Side-chain changes in a minibinder against a DUF3786 protein

The target was a DUF3786 domain-containing protein from Methanomicrobia: MATLTHGGEYACAFELKLLDWERYSHDEDTDIKTVPLGEAYTLWVKYRMELRVGDGILYKSAKETTLVLEDIKRLIEELQQLADGSKDEVAFDPIEPDFGLVIRRLSKSSLIFDVDVWIDFPNQVSCFYGGYGPGLYFWVDASDIERFASQLGAELHAIFYGMKREEI

The starting design was a 77-residue minibinder: GKRKPDIKEVLREENTEVSVAIKEVAYSLTKGEKVTIEEVKERIKDLPEDKQEEILDIAEELLEKGPGFVSEFIFRR

Predicted starting complex, target first:
């Protein structure tokens, strides 16, 4: 489970659980079918998501959804760059998103970031613009971002590289 | 003349020197930290005096309202 949160008992949280992968298949796109296994744009990652405030669930995925592997890899890299100061903003822009995520440093000198996260189902949400889906706006620091990126990386590694749990 | 901005409007606006300072106070409150007006004064001491006064007026109200007010705000998008 990867969790973006400011921490504490009543903290806001955005959670992603990466579950498995599947090979993209599209009847009209035979070039994708011939791409070798392991090419990032041919693999999709199944995941679930949750918005939470303390113990309260604001939103929880009813079913699995998917993201392109390369989009998740880029998100992890950009989150790490945000945390180490190489970037001031991450605006997650995947192919066919089911959620929006923007994390922005408050200012060049600030150690704090705003997080704007919302649920966004194309064709299932009445309005994509203006943030009409369930969402949270809260603040985190660099260590919260780094932890989220690290947790995503660990989950991704486990589903693609067969990493066994370290336990004897 | 000097209408005091609504705290919720400040917390939602584009990041300016004023709104950033107030958002940093709000963040500290959500972490459960005790924030004093003296600490806020130290954080903003290098800003122009007019911005310092604006920030302090808003910060005093935010600190009086406390972390519960901030928690209510973060549900809204």
């Amino acid at each position: 489970m990867a969790t973006l949160t400011h921490g504490g008992e009543y903290a806001c949280a955005f959670e992603l659980k990466l579950l498995d992968w599947e090979r993209y298949s599209h009847d009209e796109d035979t070039d994708i079918k011939t791409v070798p296994l392991g090419e990032a744009y041919t693999l999709w990652v199944k995941y679930r998501m949750e918005l939470r405030v303390g113990d309260g669930i604001l939103y929880k995925s009813a079913k699995e959804t998917t993201l392109v592997l390369e989009d998740i890899k880029r998100l992890i890299e950009e989150l790490q760059q945000l945390a180490d100061g190489s970037k001031d903003e991450v605006a997650f822009d995947p192919i066919e998103p089911d959620f929006g995520l923007v994390i922005r440093r408050l200012s060049k000198s600030s150690l704090i970031f705003d997080v704007d996260v919302w649920i966004d189902f194309p064709n299932q949400v009445s309005c994509f613009y203006g943030g009409y889906g369930p969402g949270l706006y809260f603040w985190v620091d660099a260590s919260d971002i780094e932890r989220f990126a690290s947790q995503l990386g660990a989950e991704l590694h486990a589903i693609f590289y067969g990493m066994k749990r370290e336990e004897i | 003349g000097k209408r005091k901005p609504d705290i919720k409007e400040v917390l939602r606006e584009e990041n300016t020197e004023v709104s950033v300072a107030i958002k940093e106070v709000a963040y500290s409150l959500t972490k459960g930290e005790k924030v004093t007006i003296e600490e806020v004064k130290e954080r903003i001491k290098d800003l122009p005096e007019d911005k310092q006064e604006e920030i302090l007026d808003i910060a005093e109200e935010l600190l009086e309202k406390g972390p519960g007010f901030v928690s209510e705000f973060i549900f809204r998008r």

The site lay mostly on the target's strands, which presented nonpolar and aromatic residues such as V53, W118, Y137 and W139 alongside charged R104, D114 and D116. Target loops added H6, L106, S110, I112 and D141. The binder met this surface with its first, second and fifth helices, a connecting loop and its tail. All structures and binding outcomes here were computed rather than measured.

The first variant combined E24→S and I74→T. Binder E24, in the second helix, had hydrogen-bonded to target S110 and touched I112, while binder I74, in the fifth, had rested on target C12. The modelled complex seemed about as tightly bound as before, so the starting design was kept. The serine only grazed target I112 and the threonine had no steady partner. New contacts, from binder Y27 to target D141 and binder T30 to target H6, may have offset the losses.

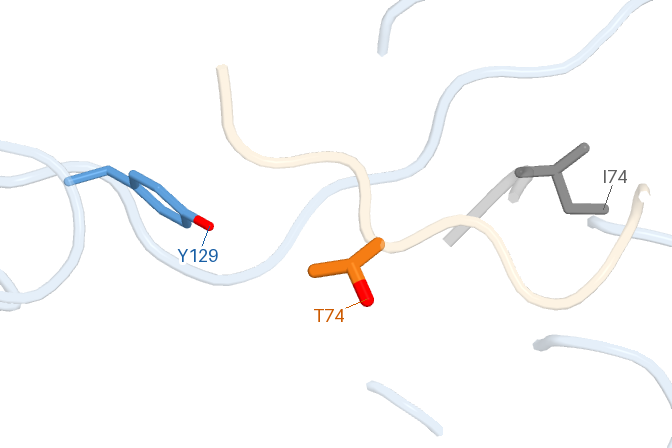
I74→T near target Y129, with the old binder laid onto the new pose, the old side chain gray, the new one orange and target residues blue. The close-ups each come from a single predicted structure, whose polar contacts are dashed; a bond that most other predictions lack is treated as absent in the text.

Next came L11→E and F75→E. Binder L11, in the first helix, had lain against target W139, and F75, in the binder's tail, against target V53. Predicted affinity was lower than that of the best design so far. The variant could not be placed confidently on the target. Charges probably suited these nonpolar contacts poorly, though neither change was tested alone.

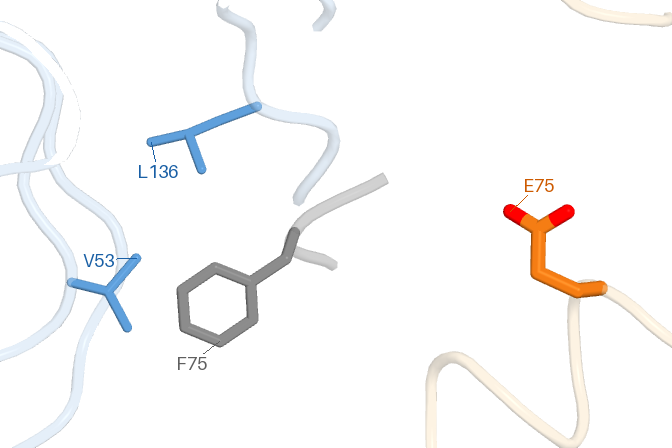
F75→E beside target V53 and L136, with the variant laid onto the earlier design's pose.

Y27→V replaced a second-helix tyrosine that had touched target I112, W139 and V140 and hydrogen-bonded to D141. Interaction with the target was predicted to be strongly disfavoured. No reliable arrangement emerged. Valine, short and without a hydroxyl, presumably could neither cover the same surface nor replace the hydrogen bond.

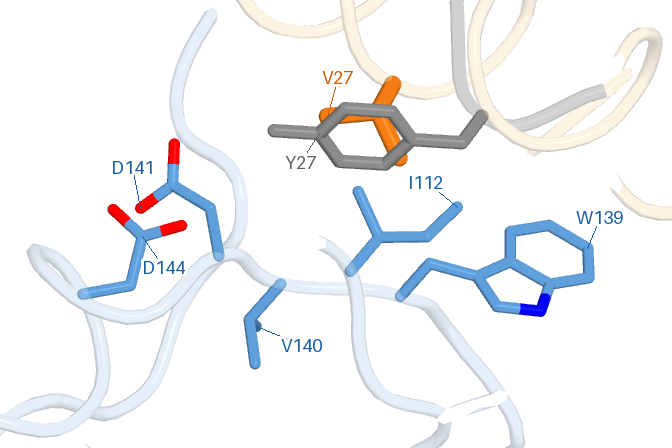
Y27→V among target I112, W139, V140 and D141.

K23→R altered a lysine one helical turn earlier, which had lain along target L106 and W139 and hydrogen-bonded to Y137. This variant was expected to associate less readily than the best design so far. Its placement was uncertain. Since arginine kept the positive charge, the shape of its broad, flat tip may have been the difficulty.

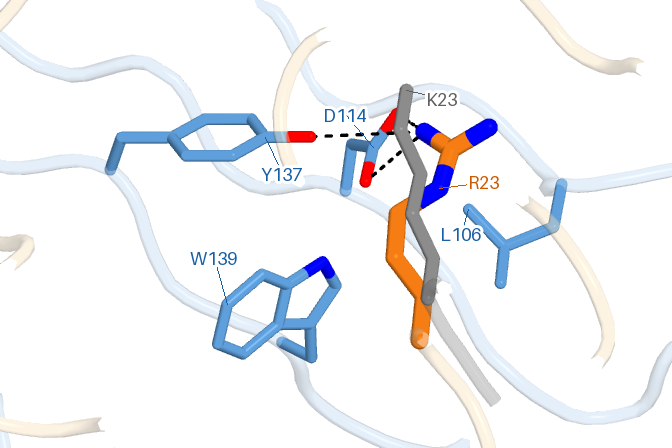
K23→R with target L106, D114, Y137 and W139.

E24→W put a large ring where the binder's glutamate had met target S110 and I112. The computed complex seemed more loosely bound. Tryptophan still touched target I112 but made no bond to S110. Binder V20 also lost target S107, binder F73 lost target Y137, and binder K31 lost its hydrogen bond to the target's H6 backbone, suggesting that the bulk had shifted the binder.

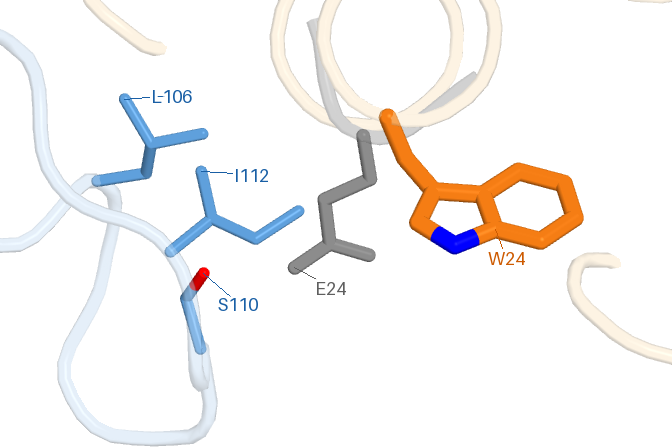
E24→W beside target L106, S110 and I112.

A26→K lengthened a small second-helix residue that had sat against target W139. The variant's predicted affinity fell below that of the best design so far. No dependable pose was found. Plausibly, a space suited to a methyl group could not take a long, charged chain.

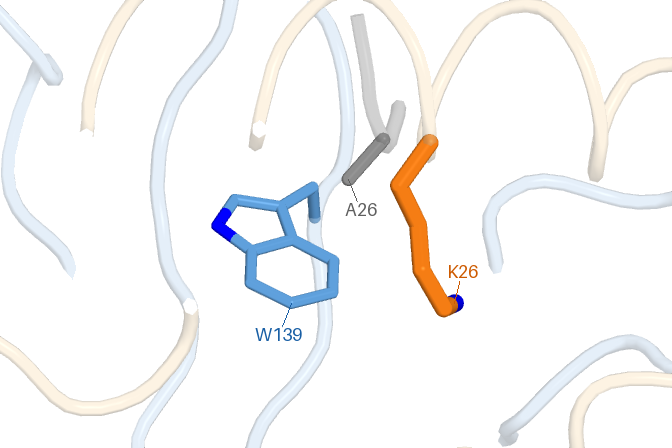
A26→K next to target W139.

Y27→I returned to the tyrosine that had spanned target I112, W139 and V140 and bonded to D141. Binding was computed to be heavily disfavoured. The binder's position was again unresolved. Isoleucine offered more nonpolar surface than valine, but apparently that was no substitute for a ring carrying a hydroxyl.

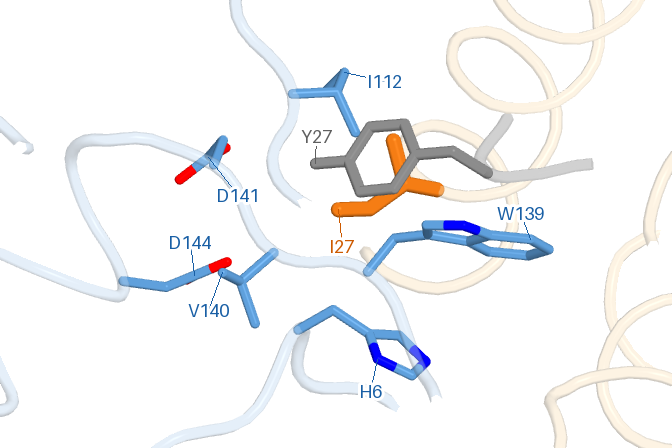
Y27→I among target H6, I112, W139, V140 and D141.

E24→F placed a different aromatic residue where glutamate had contacted target S110 and I112. The variant was predicted to associate less readily. Phenylalanine rested on target I112, and binder V20, K31 and F73 lost the same contacts as with tryptophan. The repeated pattern suggested that a ring here disturbed the fit well beyond its own neighbours.

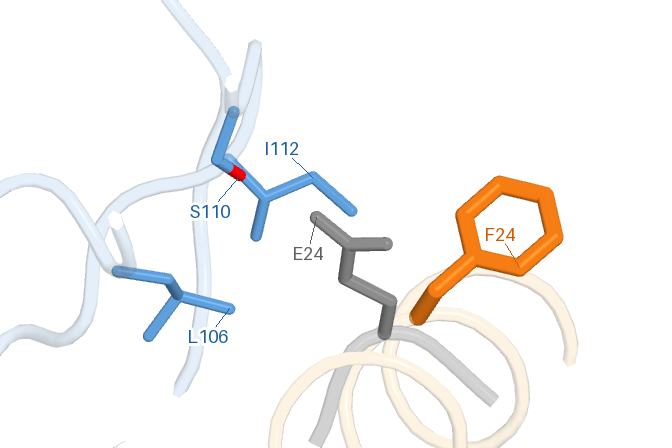
E24→F beside target L106, S110 and I112.

E24→D kept the charge but shortened the side chain that had reached target S110 and I112. The modelled complex seemed less tightly bound. Aspartate missed target S110 and scarcely brushed I112. Shorter reach was an incomplete explanation, because serine had given up the same contacts without an overall penalty, albeit alongside another change.

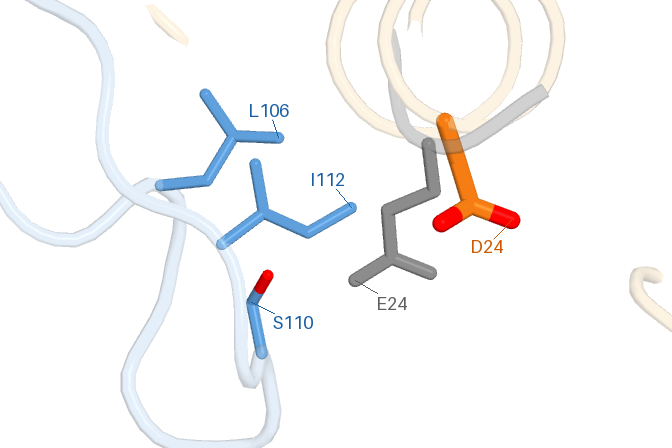
E24→D beside target L106, S110 and I112.

K23→M exchanged the lysine lying against target L106, W139 and Y137 for an uncharged chain of similar build. Predicted affinity was far lower than for the best design so far. The variant had no trustworthy placement. Methionine could imitate lysine's nonpolar stem but not its amino group, so the charged, hydrogen-bonding tip probably mattered.

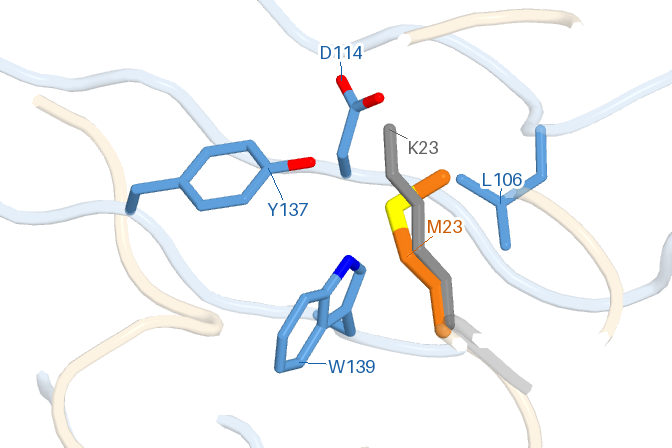
K23→M with target L106, D114, Y137 and W139, the variant laid onto the earlier design's pose.

V20→D and F73→R came together. Binder V20, in the second helix, had touched target L106 and S107, and binder F73, in the fifth, had met target Y137 and W139. Interaction was predicted to be disfavoured. The new contacts could not be assigned with confidence. Both changes put charge in place of nonpolar packing, and either could have been responsible.

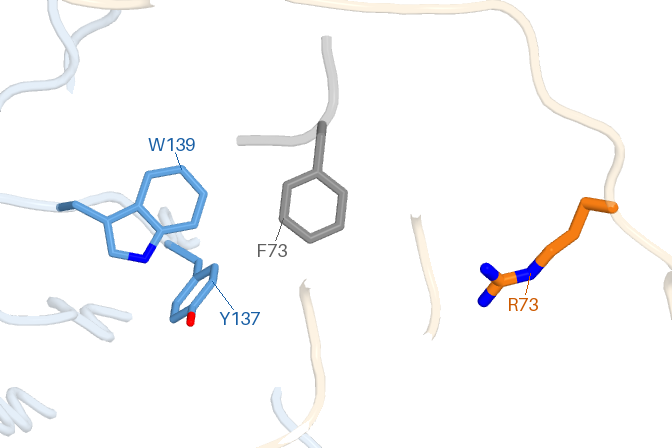
F73→R near target Y137 and W139, with the variant laid onto the earlier design's pose.

K23→I put a branched hydrocarbon where lysine had touched target L106 and W139 and bonded to Y137. This variant was expected to associate less readily than the best design so far. Its pose remained doubtful. The missing amino group was again a likely cause, though the contacts did not explain why the penalty was milder than with methionine.

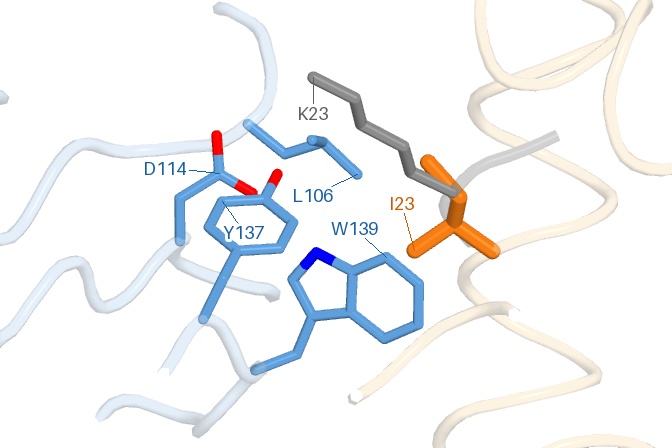
K23→I with target L106, D114, Y137 and W139.

E14→F changed a binder loop residue that had no steady partner on the target. The computed complex seemed more tightly bound, and this became the best design so far. F14 lay against target R104, plausibly because an aromatic face pairs well with arginine's flat, positive end. In the tail, binder R76 gained a salt bridge to target D116 and contacts with W118 and G135. Binder N15 let go of target L106, and binder V20 of target S107, so the benefit may have reflected a wider rearrangement.

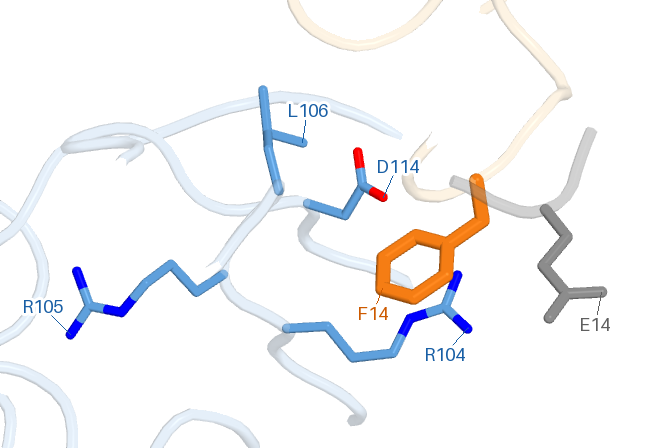
E14→F near target R104, R105, L106 and D114.

With F14 carried forward, K65→G in the fourth helix was paired with R77→Q at the binder's end. Neither old residue had a steady target contact at this stage, although R77 had formed a salt bridge with target D116 in the starting design. Predicted affinity was higher, and both changes were kept. Binder Q77 touched target Y132, binder G65 had no lasting partner, and binder V70 lost target W139. The new contact or the reduced positive charge might have helped, but neither change could be credited separately.

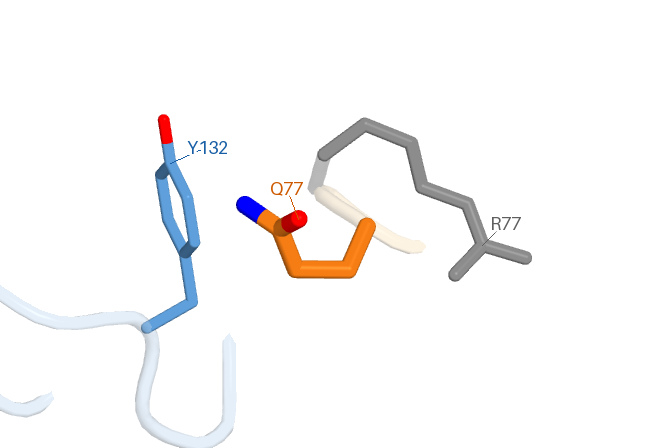
R77→Q next to target Y132.

R12→K and K23→F were then made together. In the best design so far, binder R12 had rested on target Y137 from the first helix, while binder K23 had a salt bridge to target D114 besides its contacts with L106, Y137 and W139. Interaction was predicted to be strongly disfavoured. No convincing pose emerged. Phenylalanine's inability to form that salt bridge fitted the earlier uncharged replacements, although R12→K may have contributed.

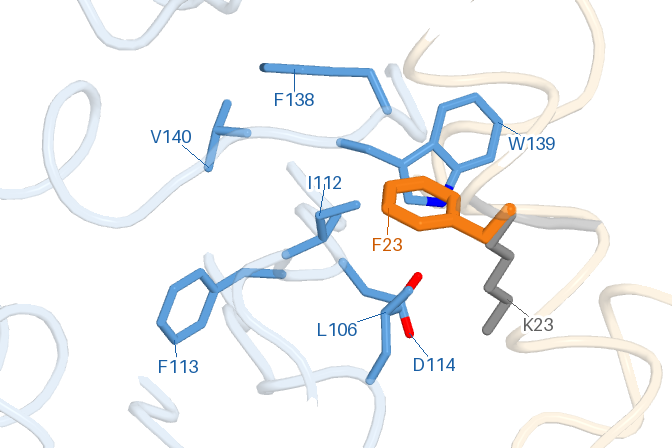
K23→F among target L106, I112, D114 and W139, with the variant laid onto the earlier design's pose.

E24→D was tried again in the updated binder, where the glutamate had touched only target I112. The variant was expected to associate far less readily than the best design so far. Aspartate also touched target I112, so the contacts did not explain the large drop. Its weaker tendency to form helices was one possibility, although serine, also a modest helix former, had been tolerated in a paired change.

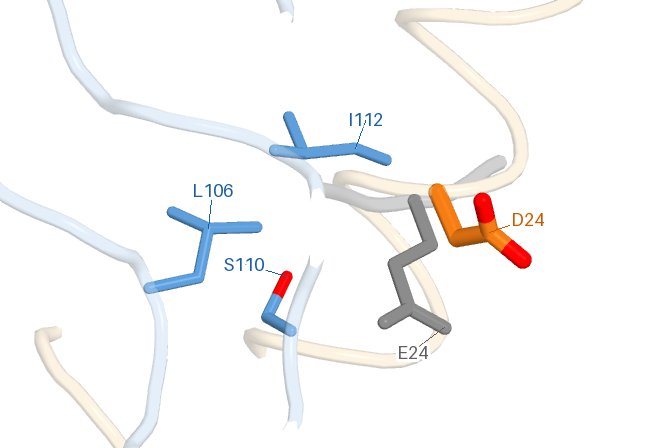
E24→D in the updated binder, beside target L106, S110 and I112.

T30→L enlarged a second-helix residue that had only skimmed target H6, G7 and G8. The modelled complex seemed more tightly bound, and the change was carried forward. Leucine reached target W139, joining binder L11, K23, A26 and Y27 around that residue. The longer nonpolar side chain probably covered ring surface that threonine could not.

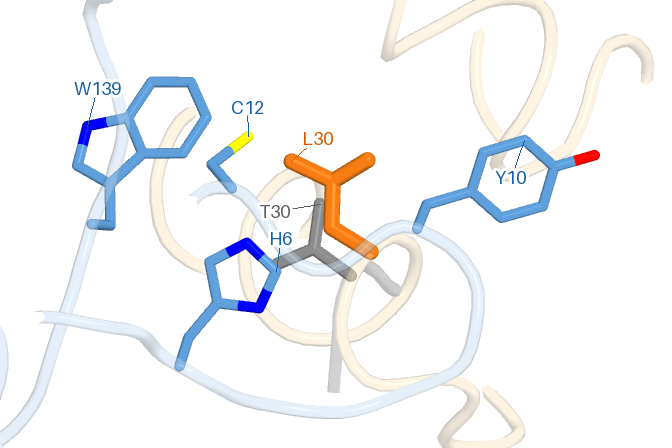
T30→L with target H6, Y10, C12 and W139.

A26→V and Y27→L changed neighbours on the same helix. The alanine had touched target W139, and the tyrosine had met target H6, I112, W139 and V140 and bonded to D141. Predicted affinity was far lower than that of the best design so far. Valine kept its contact, but leucine lost target W139 and D141. Elsewhere, binder L11 and R12 lost target Y137 and binder N15 lost target S107, while binder F14 and K31 gained contacts. Losing the tyrosine was the likely cause given its earlier replacements, though crowding by valine could not be excluded.

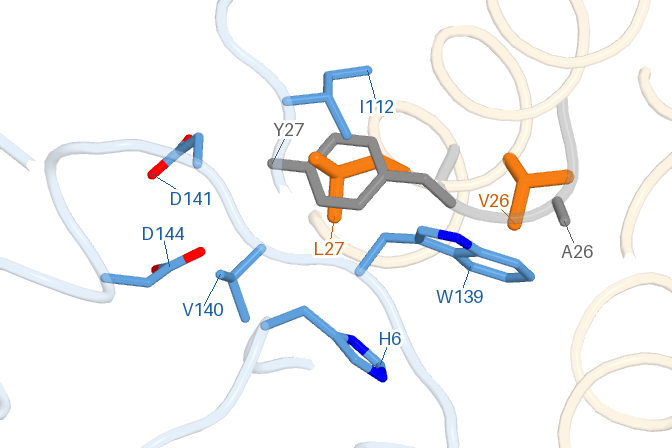
Y27→L and A26→V among target H6, I112, W139, V140 and D141.

The best design overall carried E14→F, T30→L, K65→G and R77→Q. Its interface was modelled with confidence, and it was predicted to bind far better than the start.

Its sequence was: GKRKPDIKEVLREFNTEVSVAIKEVAYSLLKGEKVTIEEVKERIKDLPEDKQEEILDIAEELLEGGPGFVSEFIFRQ

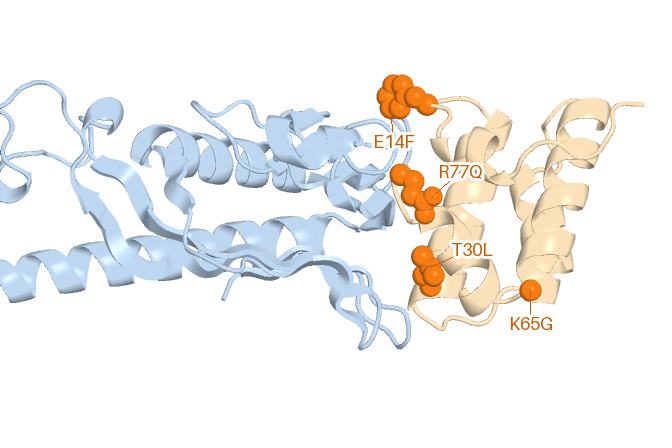
The whole final complex, with the target pale blue, the binder pale orange and side chains that differ from the start as orange spheres.

Taken together, the predictions favoured a binder that surrounded target W139 with nonpolar surface while meeting the polar groups nearby. The second helix carried much of this, with lysine at 23 reaching target D114 and Y137, tyrosine at 27 bonding to target D141, a small alanine at 26 and leucine at 30. They also favoured phenylalanine at binder position 14 against target R104 and, as a pair, glycine at 65 and glutamine at 77. In the final model, binder I74 and F75 covered target V53 and L136, while binder R76 paired with target D116.

The predictions went against every tested replacement of binder K23 or Y27, even conservative K23→R, and against aromatic rings or aspartate at 24 and lysine at 26. Paired changes also argued for keeping charge away from the binder's nonpolar positions 11, 20, 73 and 75.